Client: The target is the regulatory protein GntR HTH from Actinomycetes, possibly just one domain of it: MLLRIDPTSPTPLFDQLAQAIRGGLAAGEIAPGDRLPAARELAASLGINMHTVLRSYAALRDDGVIHLRRGRGAVVVDAPPGRLEIREAAAQLLAAGRRNGLSLNQIHEALDEGANS

The starting design is an 81-residue minibinder: GFEEELKEYLKKFGLGGVSIEEIKEFLKNNPEEAKEIRKVAKEFIEEGYSLEELLEIALDLEFLPIEVAANGYAYLEIKNQ

Here is the predicted structure of the unmutated complex.
């Protein structure tokens, strides 16, 4: 897997990295179930700070693209296509709740309210 | 203050061996990394991540104990300003 970033771009580096990984998935260069490089290894190979990789992988986790597992690192979600769509939607709901200070219970309540409309 | 709060979180995550003094020295001796750590901590706060989530993500990505602790320090330092 060959990732490219442009430090002269107005797009933040963490966002560029997340987009490159999504592009690799779309192109079939990264497959469901694949393990992404360890953060230190990826940062070294790209010449960027590990904290940029931390932020990028956090964003991919929030979007339901990867799981983070201690001892296993970042693993691409391996789920049926319909489950991937639902996972991505759920991740976005959780991120929105986080930004607005909602607890997990409050997010569940919001889903229940929407389902009963 | 926030340093006592951080000690409790470090213990919870198995990082009780990292002292506040070591964290301060690390940040002082590594100013370019400290700048990035503070930038990312602020971004995590703005996105609504809890301190526990930040520590957990850093541990899952196999950051060194001092690096994880420094991220926690920066998070609490910024949040308590």
């Amino acid at each position: 897997m060959l990732l490219r970033i442009d430090p002269t771009s107005p797009t933040p580096l963490f966002d560029q990295l997340a987009q490159a990984i999504r592009g690799g998935l779309a192109a079939g260069e990264i497959a469901p179930g694949d393990r992404l490089p360890a953060a230190r290894e990826l940062a070294a190979s790209l010449g960027i700070n590990m904290h940029t990789v931390l932020r990028s992988y956090a964003a991919l986790r929030d979007d339901g693209v990867i799981h983070l597992r201690r001892g296993r690192g970042a693993v691409v979600v391996d789920a049926p296509p319909g489950r991937l769509e639902i996972r991505e939607a759920a991740a976005q709901l959780l991120a929105a709740g986080r930004r607005n200070g909602l607890s997990l219970n409050q997010i569940h309540e919001a889903l229940d309210e929407g389902a009963n409309s | 203050g926030f340093e006592e709060e951080l000690k409790e979180y470090l213990k919870k995550f198995g990082l009780g061996g990292v002292s506040i003094e070591e964290i301060k020295e690390f940040l002082k001796n590594n100013p370019e990394e400290a700048k990035e750590i503070r930038k990312v901590a602020k971004e995590f706060i703005e996105e609504g991540y809890s301190l526990e989530e930040l520590l957990e993500i850093a541990l899952d990505l196999e950051f060194l104990p001092i690096e994880v602790a420094a991220n926690g320090y920066a998070y609490l330092e910024i949040k308590n300003q």

Where do they meet?

Consultant: Every structure and every verdict on binding here is a prediction about the interface, unsupported by experiment. The site centres on the target helix bearing Met50, His51, Leu54, Tyr57 and Ala58. The binder covers it with Ile37, Val40 and Phe44 from helix 3, Ile57 and Leu61 from helix 4, and the loop residues Tyr49 and Phe63. Around this patch, acidic binder residues pair with the target's Arg40, Arg55, Arg70 and Arg99.

Client: With that as the working design, what happens on changing alanine 58 to serine in helix 4 and glutamate 62 to leucine in the following loop?

Consultant: Predicted binding is much weaker. Originally, binder Ala58 grazes target Leu54, and binder Glu62 grazes target Arg40 and Gly71. The new design cannot be placed reliably on the target. Such light contacts hardly explain the loss, and neither change can be blamed separately.

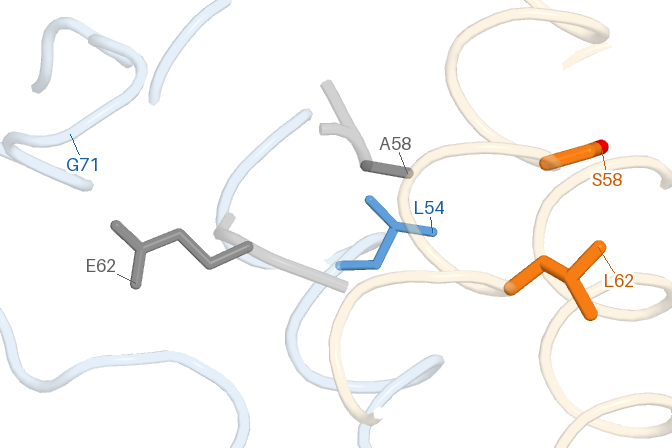
Alanine 58 to serine and glutamate 62 to leucine, overlaid on the earlier pose near target Leu54 and Gly71, with old side chains gray, new ones orange and target residues blue. Each close-up shows one of several predicted models, with close polar atoms joined by dashes; some don't hold up in repeat predictions, and the text doesn't count them.

Client: What about glutamate 43 to aspartate in helix 3?

Consultant: Predicted affinity is about the same, so the change is not kept. The shorter acid still forms a salt bridge with target Arg55, which suggests that either length can serve here.

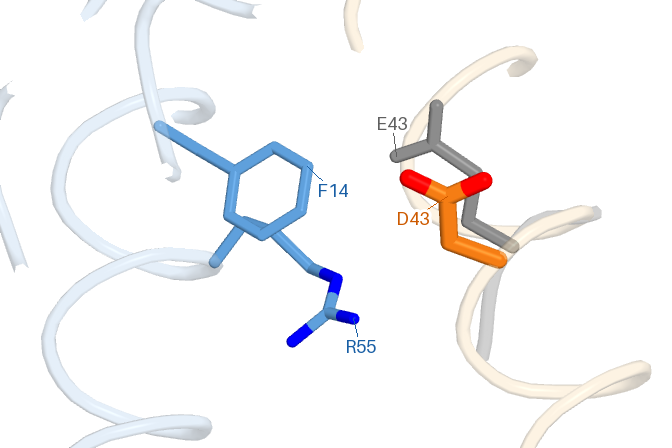
Glutamate 43 to aspartate, with target Phe14 and Arg55.

Client: And leucine 64 to isoleucine, in the loop after helix 4?

Consultant: That design is a far poorer predicted binder. Binder Leu64 only brushes target Arg40, yet with isoleucine the binding arrangement becomes uncertain. Branching closer to the backbone might strain the loop, but the contacts give no explanation.

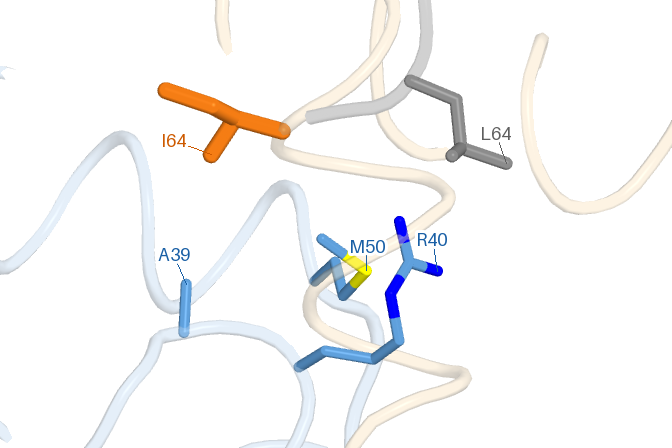
Leucine 64 to isoleucine, overlaid on the earlier pose beside target Ala39, Arg40 and Met50.

Client: Suppose two loops change together, with tyrosine 49 to aspartate and glutamate 62 to tyrosine?

Consultant: The modelled interaction gets much weaker. Binder Tyr49 lies against target Ala58, Asp62 and Arg98, hydrogen bonding to Asp62 and the backbone of Ala58. No dependable complex emerges after the changes. Putting an acid in place of that ring, beside the target's own acid, is a plausible cause, although the other change may contribute.

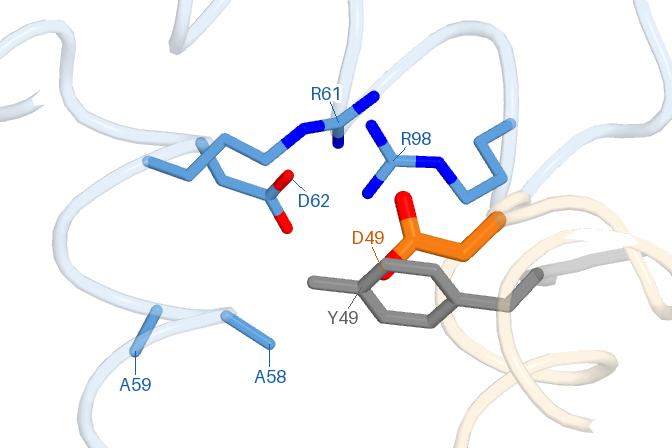
Tyrosine 49 to aspartate, overlaid on the earlier pose near target Ala58, Asp62 and Arg98.

Client: How does glycine 48 to tryptophan fare, in the loop after helix 3?

Consultant: Predicted affinity falls sharply. Binder Gly48 has only a faint contact with target Arg98, and the tryptophan design has no well-defined placement. The turn may need glycine's backbone freedom or lack room for a large ring.

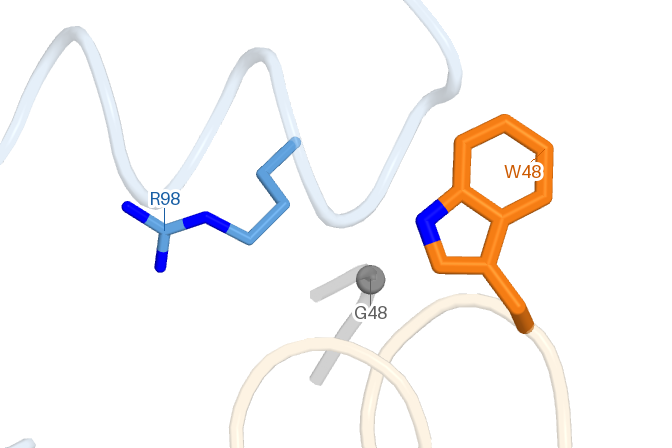
Glycine 48 to tryptophan, overlaid on the earlier pose beside target Arg98.

Client: Back in the other loop, what does leucine 64 to alanine do?

Consultant: The predicted effect is neutral, and leucine stays. Alanine skims target Arg40 just as leucine does. A large side chain seems unnecessary here, so the isoleucine result probably reflects that residue's particular shape.

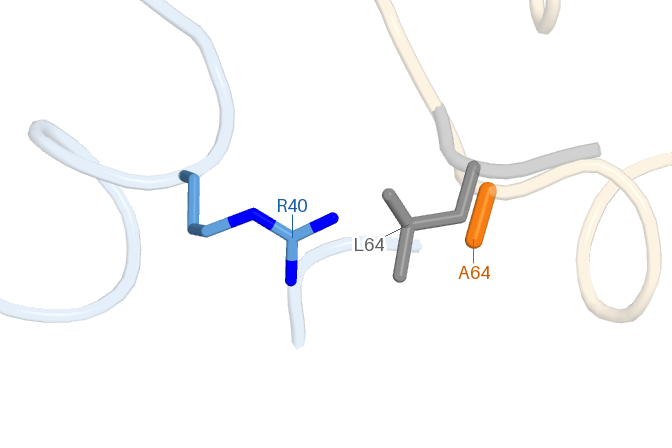
Leucine 64 to alanine, with target Arg40.

Client: What about glutamate 47 to tryptophan, at the end of helix 3?

Consultant: Predicted binding is weaker. The binder gives up a salt bridge to target Arg99 for a glancing contact with Arg98, and its Phe44 loses contact with target Arg55. An acid appears to suit this arginine-rich edge better than a ring with little to rest on.

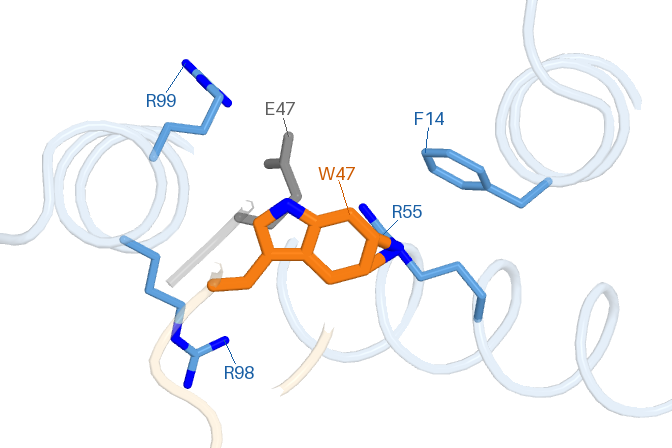
Glutamate 47 to tryptophan, with target Arg55, Arg98 and Arg99.

Client: And tyrosine 49 to tryptophan, between helices 3 and 4?

Consultant: Predicted binding is much stronger, and this becomes the working design. Binder Trp49 retains the contacts with target Ala58, Asp62 and Arg98, including the hydrogen bond to Asp62. It loses the bond to the Ala58 backbone but also reaches target Arg55 and Ala59. The likely advantage is that the indole covers more of the helix while still offering a hydrogen bond donor.

Its neighbours adjust too. Binder Phe44 shifts from target Arg55 to Leu54, while binder Glu47 and Glu53 gain salt bridges to target Arg55 and Arg61, respectively.

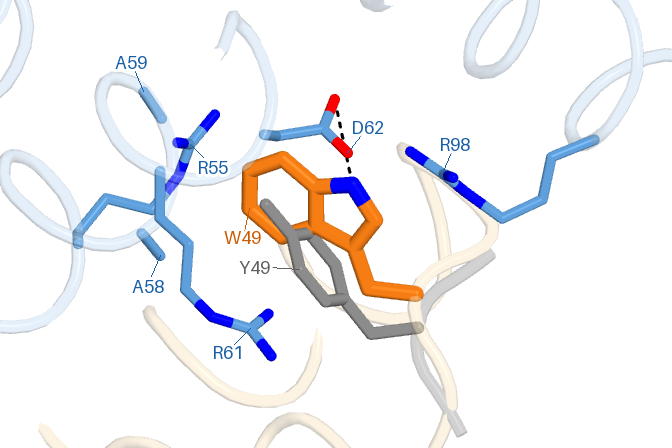
Tyrosine 49 to tryptophan, with target Arg55, Ala58, Ala59, Asp62 and Arg98.

Client: From there, what follows from aspartate 60 to isoleucine in helix 4?

Consultant: The predicted effect is strongly negative, so the working design stands. In it, binder Asp60 rests against target Leu68 and Arg69 and hydrogen bonds to the backbone of Arg70. With isoleucine, the binder's position is unresolved. Losing that bond could matter, but there are no trustworthy new contacts to judge by.

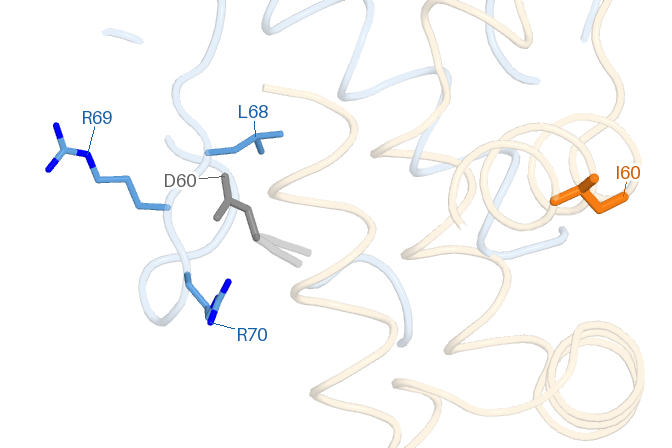
Aspartate 60 to isoleucine, overlaid on the earlier pose near target Leu68, Arg69 and Arg70.

Client: What if aspartate 60 to isoleucine comes with phenylalanine 2 to tryptophan, in helix 1?

Consultant: Predicted affinity rises, and both changes enter the working design. Binder Ile60 lies against target Leu68, Arg69, Arg70 and Gly73, exchanging the hydrogen bond for nonpolar contact. Binder Glu56 now meets target Arg70 and forms a salt bridge with it, and binder Phe63 reaches target Ala39. Meanwhile, binder Glu47, Ile57 and Leu59 lose their respective contacts with target Arg99, Arg61 and Arg70.

Neither ring at binder position 2 touches the target consistently, yet that change is all that separates this design from the previous one. It might act through the binder's own fold, but the contacts don't explain the reversal.

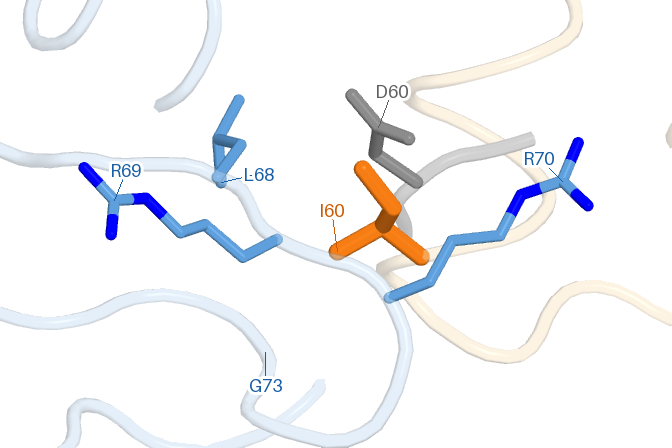
Aspartate 60 to isoleucine, with target Leu68, Arg69, Arg70 and Gly73.

Client: How about leucine 54 to tyrosine in helix 4, with glutamate 62 to aspartate in the loop beyond it?

Consultant: This is a poorer predicted binder. The binder's Leu54 sits against the target's Leu54, whereas tyrosine scarcely engages it. Binder Asp62 gains a backbone hydrogen bond with target Arg40, which glutamate only grazes. Among other shifts, binder Ile57 loses target Ala58 and binder Phe63 loses target Ala39. The nonpolar centre may fit less snugly, though the effects of the two changes cannot be separated.

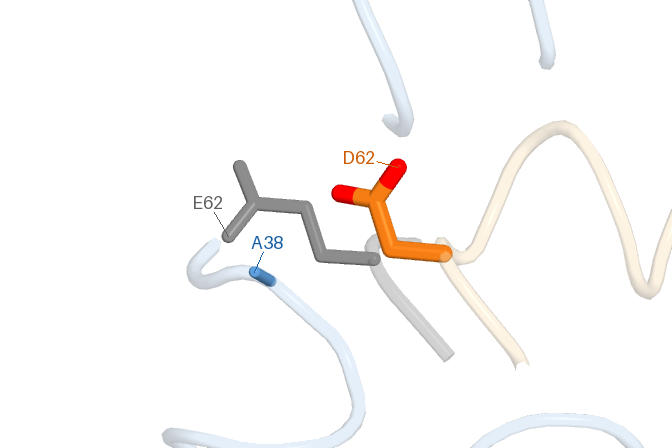
Glutamate 62 to aspartate, with target Ala38.

Client: What does phenylalanine 63 to valine do in that loop?

Consultant: Predicted affinity falls steeply. Binder Phe63 spans target Ala39, Met50, His51 and Leu54, and the valine design yields no convincing complex. Valine is also hydrophobic, but probably too short to cover that surface.

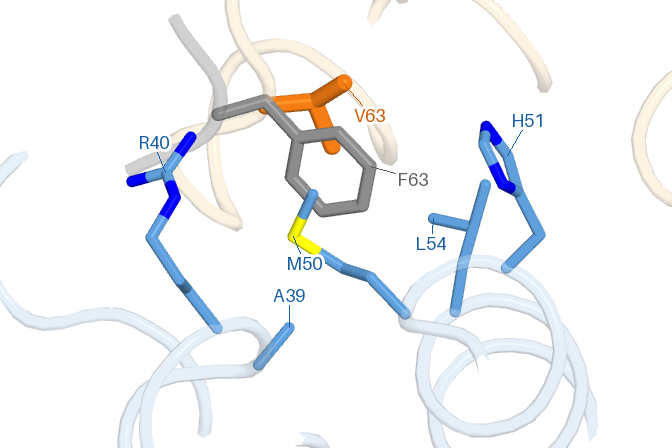
Phenylalanine 63 to valine, with target Ala39, Met50, His51 and Leu54.

Client: And next door, leucine 64 to lysine?

Consultant: The modelled interaction is essentially unchanged, and lysine is not adopted. Where leucine makes light contact, it puts a positive charge near target Arg40, while binder Trp49 picks up contact with target Arg98. Perhaps the position is exposed enough for water to soften the repulsion.

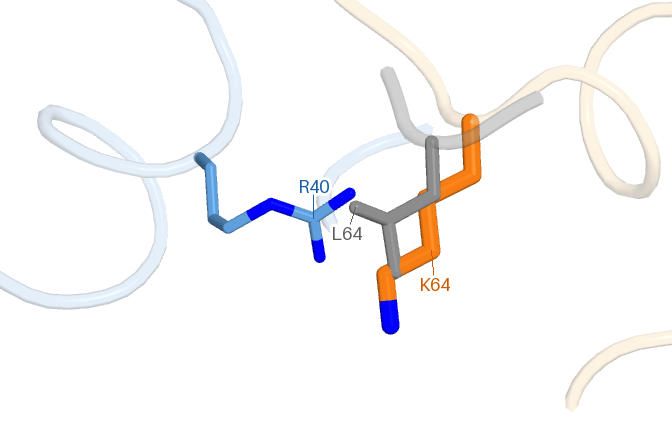
Leucine 64 to lysine, with target Arg40.

Client: What comes of glutamate 47 to aspartate in helix 3, together with glutamate 53 to tyrosine in helix 4?

Consultant: Predicted binding is far weaker. In the working design these glutamates pair with target Arg55 and Arg61, respectively, and after the changes the binder has no reliable placement. Shortening one acid and removing the other may disrupt both salt bridges, but the share of each is unknown.

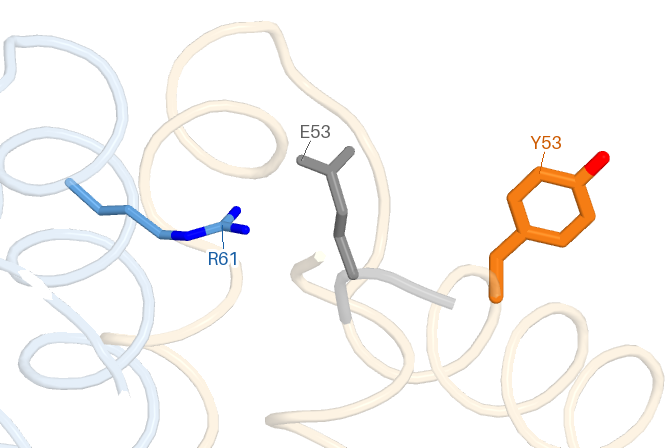
Glutamate 53 to tyrosine, overlaid on the earlier pose beside target Arg61.

Client: What about glutamate 56 to arginine, also in helix 4?

Consultant: The predicted effect is negative, and large. Binder Glu56 lies along target Arg70 in a salt bridge, whereas the arginine design settles into no clear binding mode. Reversing the charge presumably turns attraction into repulsion.

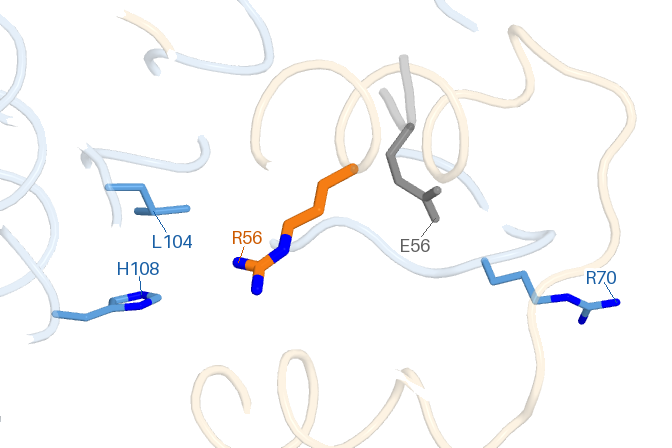
Glutamate 56 to arginine, with target Arg70, Leu104 and His108.

Client: Suppose tryptophan 49 to lysine in the loop is paired with isoleucine 57 to threonine in helix 4?

Consultant: The modelled interaction gets weaker. Binder Lys49 forms a salt bridge with target Asp62 but lacks the ring's broad coverage. Binder Thr57 keeps target Leu54 while losing Ala58 and Leu68, and binder Glu53 ends up near the like charge of target Asp62. The new ion pair apparently cannot make up for the combined losses.

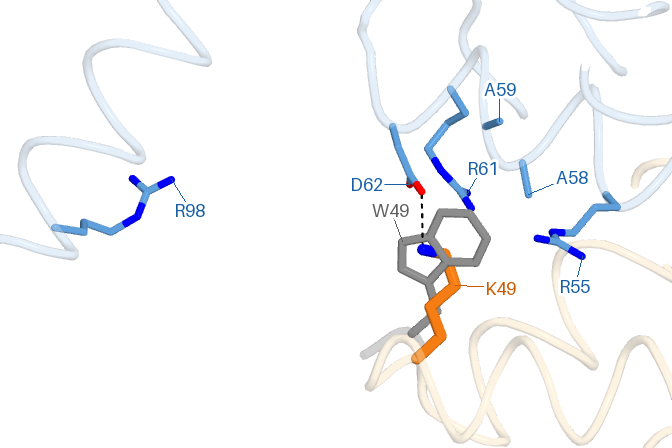
Tryptophan 49 to lysine, with target Arg55, Ala58, Ala59 and Asp62.

Client: How do glutamate 53 to serine and leucine 61 to asparagine fare, both in helix 4?

Consultant: They make a much poorer predicted binder. Binder Ser53 hardly reaches target Arg61, so that salt bridge disappears. Binder Asn61 keeps target Ala39 and Tyr57 and adds a hydrogen bond to the Ala39 backbone, but loses target Leu54. The binder's Leu54 also leaves that leucine, and its Glu56 parts from target Arg70. Both the lost charge pairs and the thinner nonpolar cover may contribute.

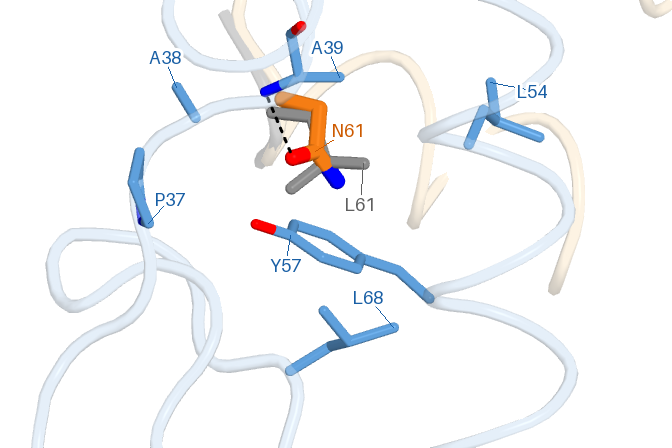
Leucine 61 to asparagine, with target Ala39, Leu54 and Tyr57.

Client: And glutamate 36 to valine in helix 3?

Consultant: Predicted affinity holds about level, so glutamate stays. Either side chain rests against target Asn49, suggesting that this contact needs no charge. Binder Glu56 sits less closely against target Arg70 and binder Phe63 loses target Ala39, at no evident cost.

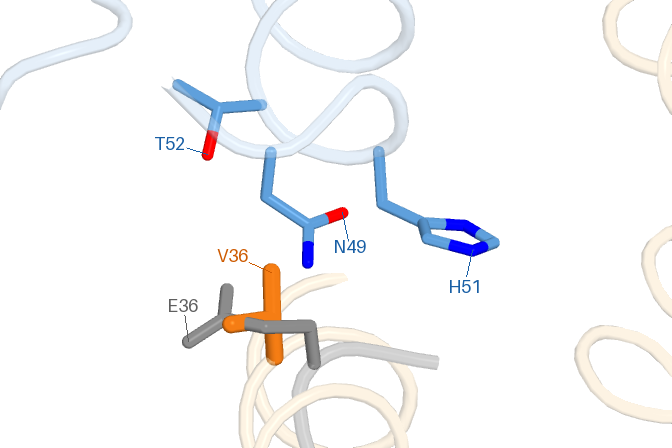
Glutamate 36 to valine, with target Asn49, His51 and Thr52.

Client: Which design is best overall?

Consultant: The one combining phenylalanine 2 to tryptophan, tyrosine 49 to tryptophan and aspartate 60 to isoleucine. Its predicted binding is much stronger than the starting design's, and its interface is modelled with confidence. Its sequence is: GWEEELKEYLKKFGLGGVSIEEIKEFLKNNPEEAKEIRKVAKEFIEEGWSLEELLEIALILEFLPIEVAANGYAYLEIKNQ

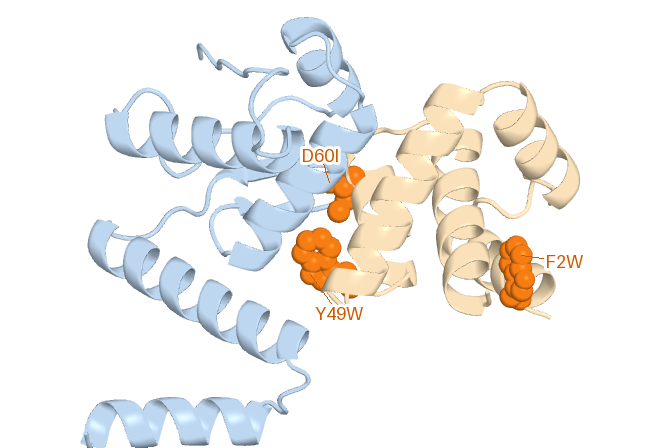
The whole final complex, with the target pale blue, the binder pale orange and the side chains that differ from the start as orange spheres.

Client: So what does this target want from a binder?

Consultant: The predictions favor broad nonpolar coverage around target Leu54 and Ala58, supplied by binder Phe44, Leu54, Ile57, Leu61 and Phe63. At binder position 49 they favor tryptophan, which covers the helix while hydrogen bonding to target Asp62. Around that centre they favor acids facing arginines: binder Glu43 and Glu47 toward target Arg55, Glu53 toward target Arg61, and Glu56 toward target Arg70. Binder Ile60 is favored only in the company of Trp2.

There is some freedom in the binder, since position 36 accepts valine, 43 accepts aspartate, and 64 accepts alanine or lysine. The predictions argue against isoleucine at 64, tryptophan at 47 or 48, a small side chain at 63 and a positive charge at 56. Designs that put polar residues into the nonpolar centre also fare poorly in the predictions, even when they gain a hydrogen bond or salt bridge, though that evidence comes from paired changes.